The target is a YbgC/FadM family acyl-CoA thioesterase from Pseudomonadota.

Target sequence: MPIRVYYEDTDLSGVVYHANYLRFMERARTEFFRLAGVTKMADLESEEPTAWAIREVRASYLKPARVDDTLTVKTTLVAISGARIEAVQKIYAGDNLLMEGWIQACIITLKGQPRRLPQSLRDLLTPFLVETDT

Starting binder, the first parent: ENLSDRIFDILKEIFIEFPDILGGPDAELRFLNMQSIVNSIMYSYEDPEDINFDKIRRFLVGAFSNMFEGVADDEEVERIVDRLIERLKELVAQ

Everything below, structures and outcomes alike, is computed: a structure prediction model's interface score, not a lab assay, decided whether each mutant counted as better or worse.

## Mutant 1: S4L, K55Q, F59M

The S4L, K55Q, F59M mutant was predicted to bind much more weakly than the parent, which stayed in place. On helix 3, F59 had covered the target's L44, P49, T50, A51, I108, T109 and L110; M59 lost I108 and T109. K55 gave up its salt bridge with the target's E45, and Q55 hydrogen-bonded to the backbone of L44 instead. On helix 1, L4 gained packing on R27. The loss of a broad aromatic ring at 59 may have contributed, but the three changes came together.

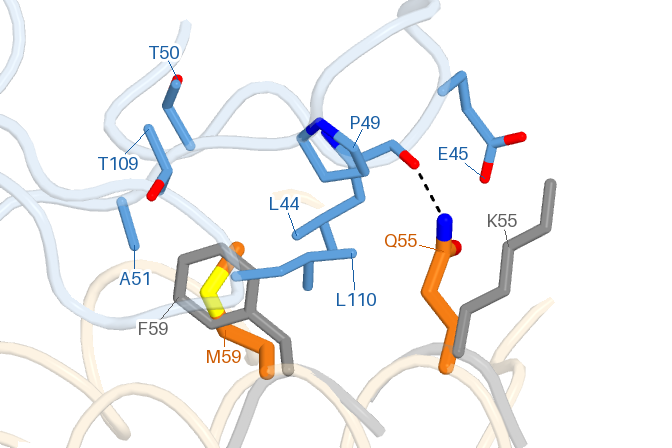
K55Q and F59M, with old side chains in gray, new ones in orange and the target's L44, E45, P49, T50, A51, T109 and L110 in blue. Throughout, dashed lines are the polar contacts of just the one model drawn; only those that persist from model to model count as bonds in the text.

## Mutant 2: S4I, F8W, L32A

With S4I, F8W and L32A, the binder was predicted to hold the target about as tightly as the parent did, so the parent was kept. On helix 1, I4 packed against the target's E26, R27 and T30, where S4 had made only slight contact, and W8 added N20 to the A19 and R23 that F8 already covered. On helix 2, L32 had packed on L22, I54 and V57; A32 kept only a light touch on the first two. Hydrophobic surface gained on helix 1 may have offset what was lost at 32.

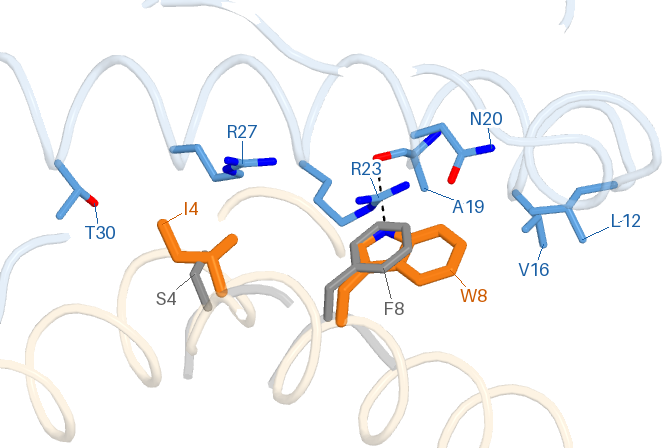
S4I and F8W near the target's L12, V16, A19, N20, R23, R27 and T30.

## Mutant 3: F31Y, N39L

The predicted affinity of the F31Y, N39L mutant was lower than the parent's, and neither change was carried forward. Both sit on helix 2. Y31 packed on the target's L22 just as F31 had. N39 had hydrogen-bonded to the target's E26 as well as packing on it, and L39 kept only the packing. Leucine cannot hydrogen-bond to a charged glutamate, which may be part of the cost. Elsewhere, binder residues S36 and I37 lost their hydrogen bonds to the backbone of W52.

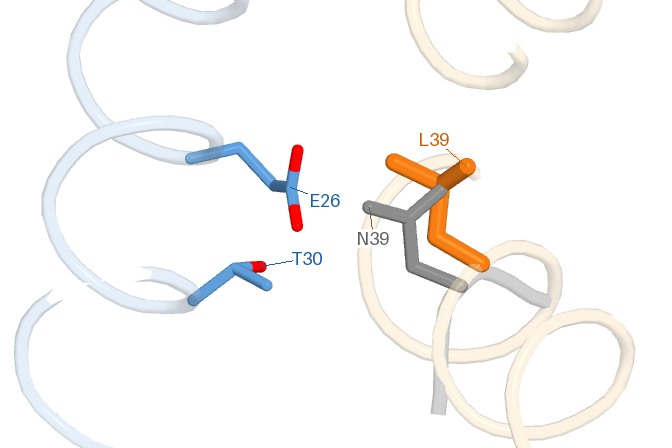
N39L beside the target's E26 and T30.

## Mutant 4: S4Y, F8E, F15W

The short version for S4Y, F8E, F15W: likely worse binding, and the parent stayed. All three positions are on helix 1. Y4 packed on the target's R27 and T30 and hydrogen-bonded to T30. E8 formed a salt bridge with R23 but lost F8's packing on A19. Position 15 had no steady contact with the target before or after. The new charge at 8 perhaps did not repay the lost hydrophobic surface, though the joint test leaves that open.

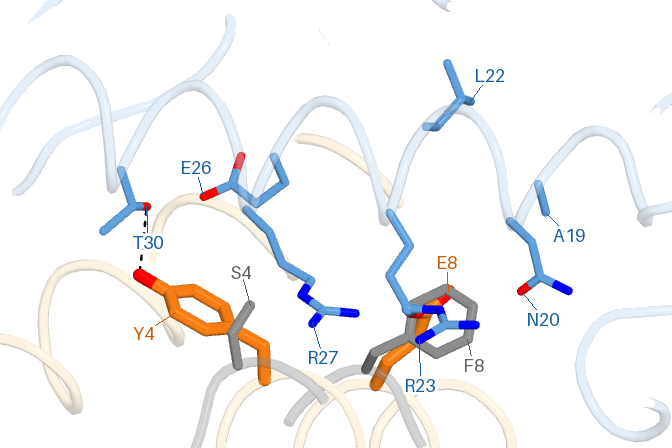
S4Y and F8E near the target's A19, N20, L22, R23, E26, R27 and T30.

## Mutant 5: G23R, Q35V, F59M

For G23R, Q35V, F59M, the predicted direction of binding was downward, and steeply; the parent was unchanged. R23, in a binder loop, found no steady target contact, and neither had G23. On helix 2, V35 packed on the target's E26 as Q35 had. The main change was on helix 3, where M59 kept only P49 and L110 out of F59's seven target neighbors. Methionine's slim, flexible chain probably covers this patch less well than a phenylalanine ring, but F59M was again not tested alone.

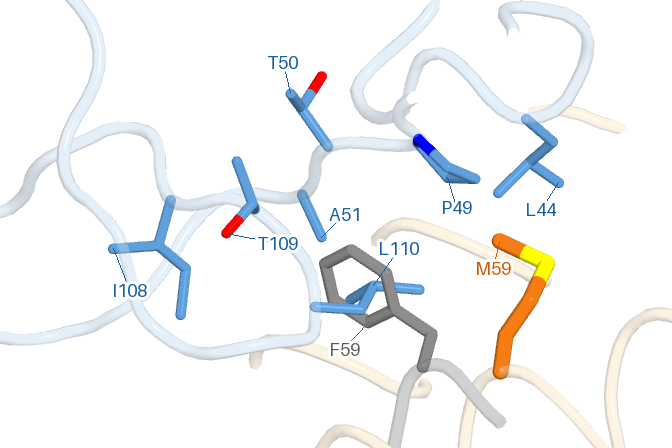
F59M against the target's L44, P49, T50, A51, I108, T109 and L110.

## Mutant 6: F15L, N39L, S44R

The F15L, N39L, S44R mutant was predicted to bind far more weakly than the parent, which remained the reference. Position 15 on helix 1 still had no steady target contact. On helix 2, L39 packed on the target's E26 and T30 but lost N39's hydrogen bond to E26. S44 had packed on A42, while R44 settled on nothing. A long, charged arginine may simply be too bulky for a spot that suited serine. E28 on the binder also lost its contacts with the target's Y61, and the blame cannot be divided.

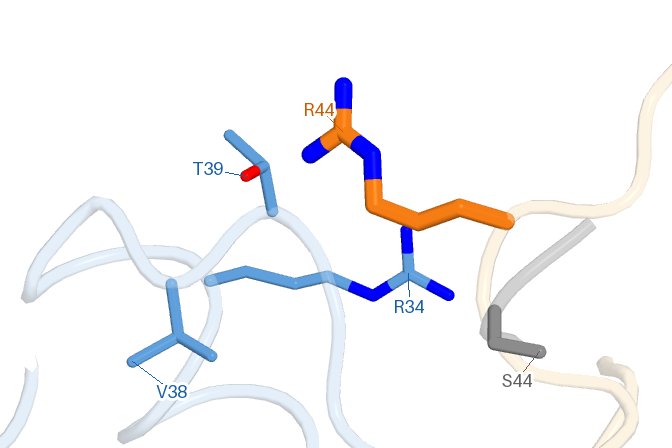
S44R near the target's R34, V38 and T39, with the old binder laid onto the new pose.

## Mutant 7: S36L, N66M

With S36L and N66M, the binder was expected to hold the target much more loosely than the parent did, and the parent was kept. On helix 2, S36 had hydrogen-bonded to the backbone of the target's W52 and packed on A53 and I54. L36 packed on all three without the hydrogen bond. On helix 3, M66 still packed on G112 but lost N66's hydrogen bond to the backbone of K111. Both changes put a nonpolar side chain where a polar one had been bonded, a plausible reason for the drop.

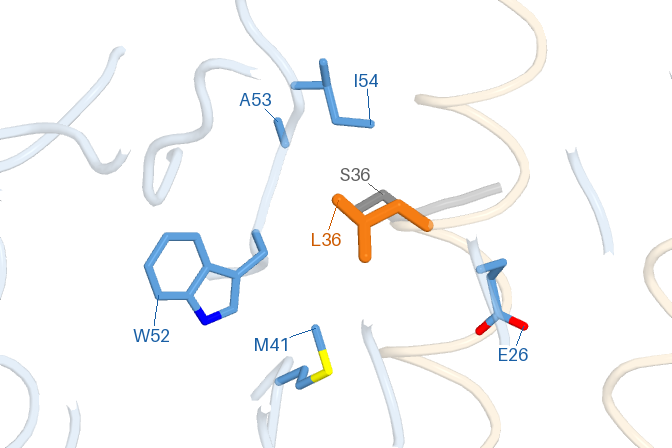
S36L near the target's E26, M41, W52, A53 and I54.

## Mutant 8: D5Q, F8Y, L32F

The affinity of the D5Q, F8Y, L32F mutant was estimated to be lower than the parent's, so the parent stood. On helix 1, D5 had formed salt bridges with the target's R23 and R27; Q5 kept only a hydrogen bond to R23. Y8 gained hydrogen bonds to N20 and the backbone of V16. On helix 2, F32 reached R29 and I103 beyond L32's partners L22, I54 and V57. Neutral glutamine cannot pair charges with arginine, which may have outweighed the added contacts.

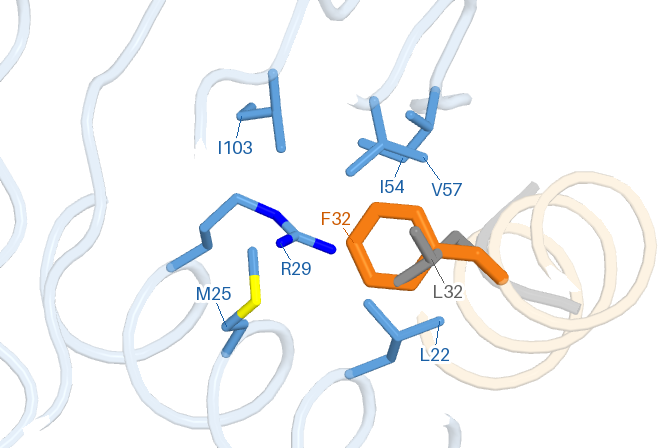
L32F among the target's L22, M25, R29, I54, V57 and I103.

## Mutant 9: I16F, F31Y, L32E

The short version for I16F, F31Y, L32E: likely worse binding, with no change to the parent. Position 16 on helix 1 had no steady target contact either way. On helix 2, Y31 packed on the target's A19 instead of L22. E32 formed a salt bridge with R29 and kept L22 and I54, but lost V57. Placing a charge beside these hydrophobic residues probably carries a cost that one salt bridge need not cover, though the other changes may also have mattered.

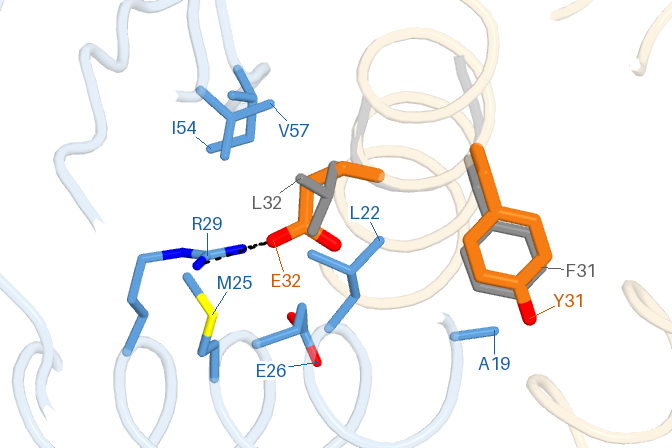
F31Y and L32E near the target's A19, L22, M25, E26, R29, I54 and V57.

## Mutant 10: L29F, Q35G, S36T

For L29F, Q35G, S36T, the predicted direction of binding was upward, and this mutant became the new parent with all three changes. They lie on helix 2. F29 packed on the target's I54 and R55 as well as on L29's partners, E56 and V57. G35 gave up Q35's packing on E26. T36 lost S36's hydrogen bond to the backbone of W52, but hydrogen-bonded to E26 and R29 and packed on E26, W52, A53 and I54. The larger ring at 29 and the retained hydroxyl at 36 may both have helped; the trial does not separate them.

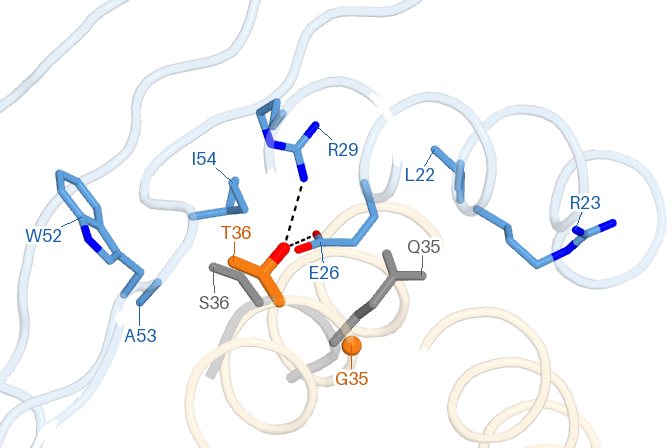
Q35G and S36T near the target's L22, R23, E26, R29, W52, A53 and I54.

## Mutant 11: K12L, F29L, A63I

The K12L, F29L, A63I mutant was predicted to bind more weakly than the new parent, which was retained. On helix 1, L12 packed on the target's V16 as well as K12's partner A19. On helix 3, I63 packed on I108 and L110, which A63 had only grazed. On helix 2, F29L restored the original leucine and lost R55. The smaller, nonaromatic side chain at 29 may explain part of the drop, but binder residues T36, I41 and R58 each lost a contact too.

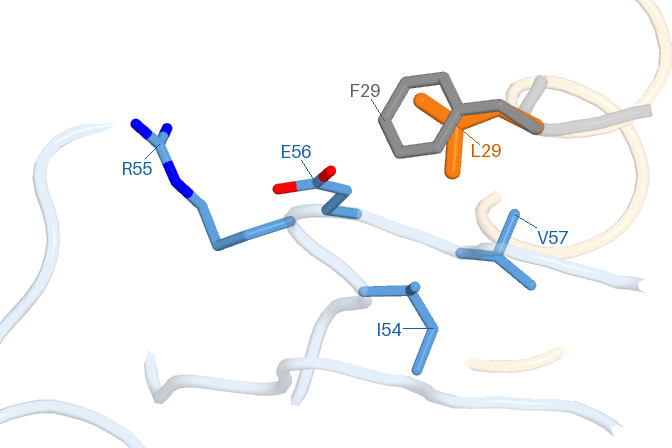
F29L against the target's I54, R55, E56 and V57.

## Mutant 12: S4T, L32A

With S4T and L32A, the binder was predicted to hold the target more tightly than the parent did, so both changes were carried forward. On helix 1, T4 packed on the target's E26 and R27, which S4 had only brushed. On helix 2, A32 traded L32's packing on L22, I54 and V57 for light contact. The contacts do not explain why losing that packing should go with a better result. L32A had also appeared in an earlier mutant predicted to match its parent, so the benefit cannot be pinned on it.

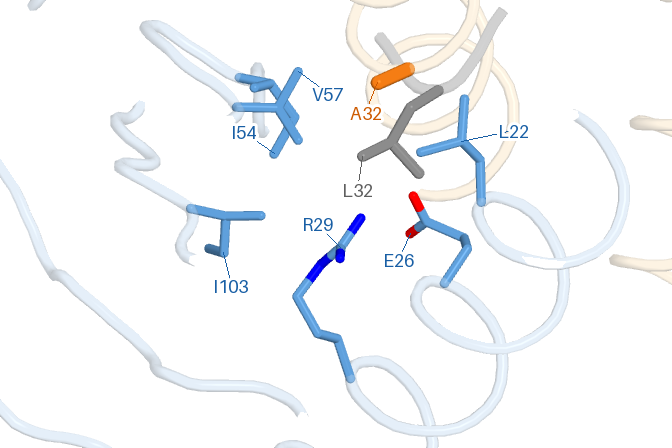
L32A near the target's L22, E26, R29, I54, V57 and I103.

## Mutant 13: E28D, F31Y

The predicted affinity of the E28D, F31Y mutant was close to the parent's, and the parent was kept. Both positions are on helix 2. D28 kept E28's hydrogen bond to the target's Y61 and its packing on L22, but no longer packed on Y61. Y31 packed on A19 and L22 exactly as F31 had. Each swap preserved the character of the side chain, acidic at 28 and aromatic at 31, which probably explains the small effect.

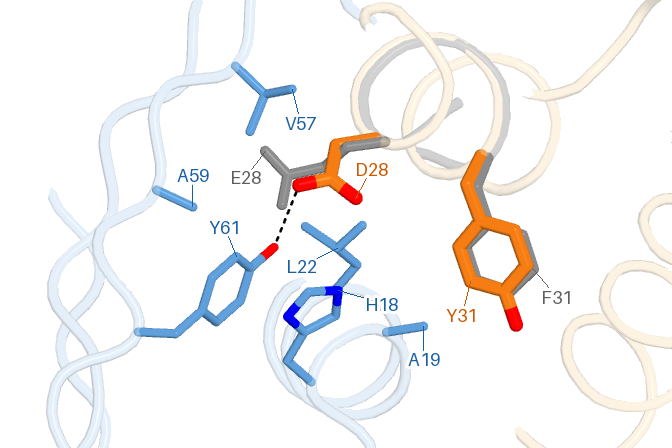
E28D and F31Y near the target's H18, A19, L22, V57, A59 and Y61.

## Mutant 14: D5E, S40F, Y43A

The short version for D5E, S40F, Y43A: likely worse binding, and the parent held. On helix 1, E5 kept the salt bridge with the target's R27 but lost the one with R23. On helix 2, F40 packed on E26, T30, F33, M41 and W52, but gave up S40's hydrogen bond to the backbone of W52. A43 lost Y43's packing on T30 and M41, plausibly because alanine is too small to reach them. No single change can be held responsible.

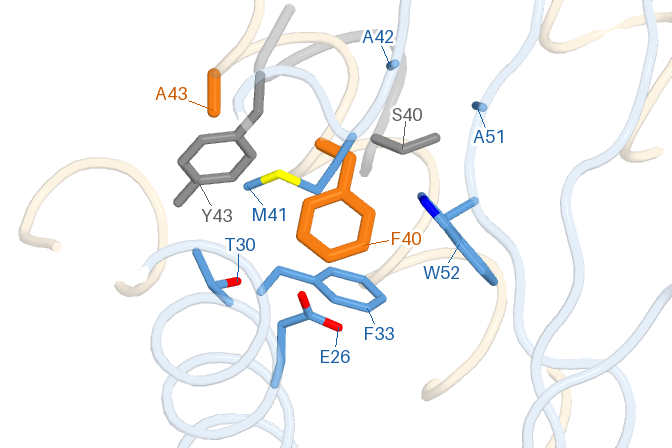
S40F and Y43A near the target's E26, T30, F33, M41, A42, A51 and W52.

## Mutant 15: A32P, Y45Q

For A32P, Y45Q, the predicted direction of binding was sharply downward, and the parent remained. P32, within helix 2, lost even the light contact A32 had made with the target's L22, E26, I54 and V57. In the loop that follows, Q45 lost Y45's hydrogen bond to E45. Proline tends to disrupt helices, so the damage may have spread: E28 on the binder also lost its hydrogen bond to Y61.

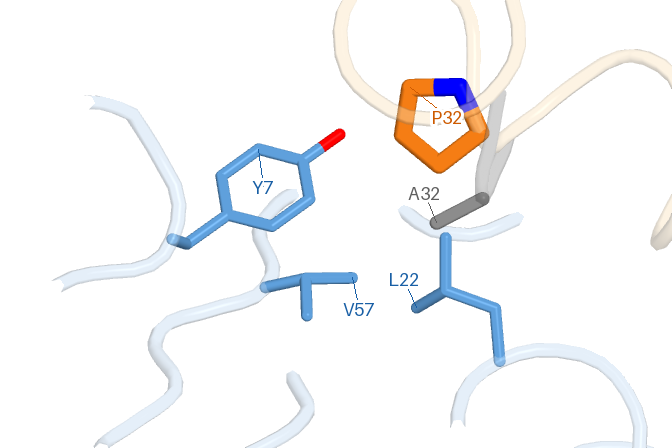
A32P near the target's Y7, L22 and V57.

## Mutant 16: F8N, I37G, A63R

The F8N, I37G, A63R mutant was predicted to bind far more weakly than the parent, which was kept. On helix 1, N8 held the target's R23 but lost F8's packing on E26. On helix 2, I37 had packed on A53 and I108; G37 only grazed A51 and W52. On helix 3, R63 packed on I108. Glycine has no side chain to fill the space isoleucine left, a likely contributor. The binder's D5 also lost its salt bridge with R23, so the cause is mixed.

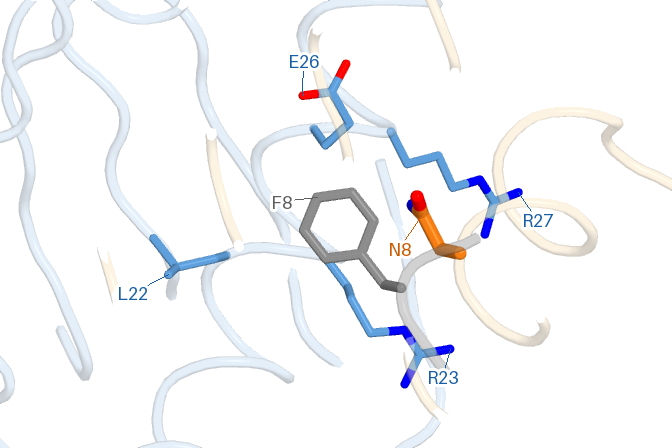
F8N near the target's L22, R23, E26 and R27.

## Mutant 17: I37P, I56F

With I37P and I56F, the binder was predicted to hold the target more loosely than the parent did, and neither change was adopted. On helix 2, P37 still packed on the target's A53 but lost I108. On helix 3, F56 packed on L44 just as I56 had. Proline's poor fit within a helix may account for some of the loss, though the pair was not separated.

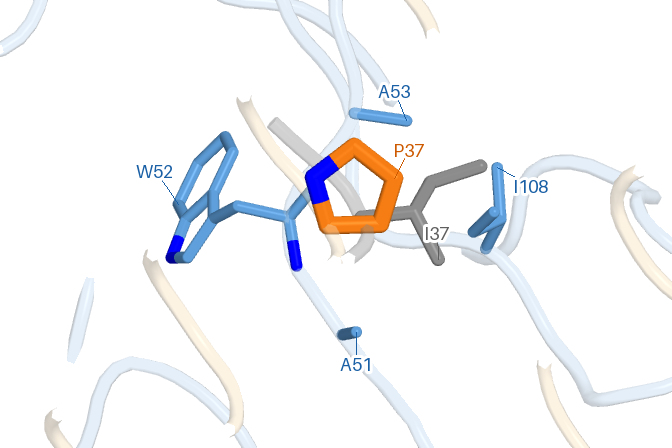
I37P near the target's A51, W52, A53 and I108.

## Mutant 18: F29Y, K55N

The affinity of the F29Y, K55N mutant was estimated to be close to the parent's, so the parent stood. On helix 2, Y29 gained a hydrogen bond to the backbone of the target's I54 and kept packing on I54 and R55, but lost E56. On helix 3, N55 replaced K55's salt bridge with E45 by a hydrogen bond. Keeping an aromatic ring at 29 and a polar partner for E45 may be why little changed.

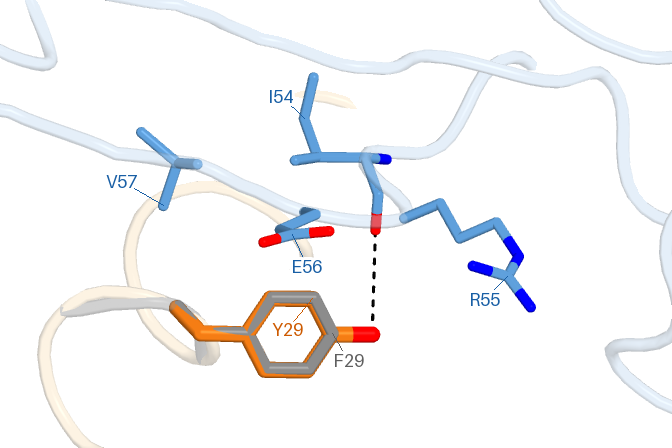
F29Y against the target's I54, R55, E56 and V57.

The overall best was therefore the parent from mutant 12, which carries S4T, L29F, L32A, Q35G and S36T. It was predicted to bind far better than the starting binder.

Final binder: ENLTDRIFDILKEIFIEFPDILGGPDAEFRFANMGTIVNSIMYSYEDPEDINFDKIRRFLVGAFSNMFEGVADDEEVERIVDRLIERLKELVAQ

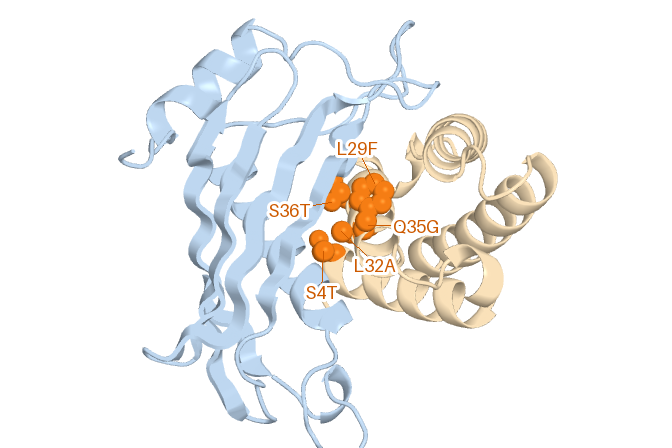
The whole final complex, with the target in pale blue, the binder in pale orange and the side chains that differ from the start as orange spheres.

## What this target wants from a binder

The predictions favored helix 2 as the center of the interface, flanked by helices 1 and 3. Most changes were tested in company, so these lessons are tendencies.

Position 59 favored phenylalanine against the target's L44, P49 to A51 and I108 to L110; both mutants with methionine there fell far. Position 29 favored an aromatic, with phenylalanine and tyrosine about equal. Position 37 favored isoleucine over glycine or proline. Position 36 suited a small side chain with a hydroxyl, and threonine was in the best design.

Aspartate at 5 suited the target's R23 and R27; glutamine and glutamate both appeared in weaker mutants. Asparagine at 39 suited E26 better than leucine seemed to. Position 8 tolerated tryptophan, while tyrosine, glutamate and asparagine all came with losses. Position 28 accepted either acid, 31 either phenylalanine or tyrosine, and 55 lysine or asparagine.

The predictions advised against proline within helix 2, arginine at 44, and nonpolar replacements for hydrogen-bonding side chains at 36, 39 and 66. They also warned against judging by contact alone: alanine at 32 touched less than leucine, yet belonged to the best design, while larger or charged side chains there came with weaker predicted binding.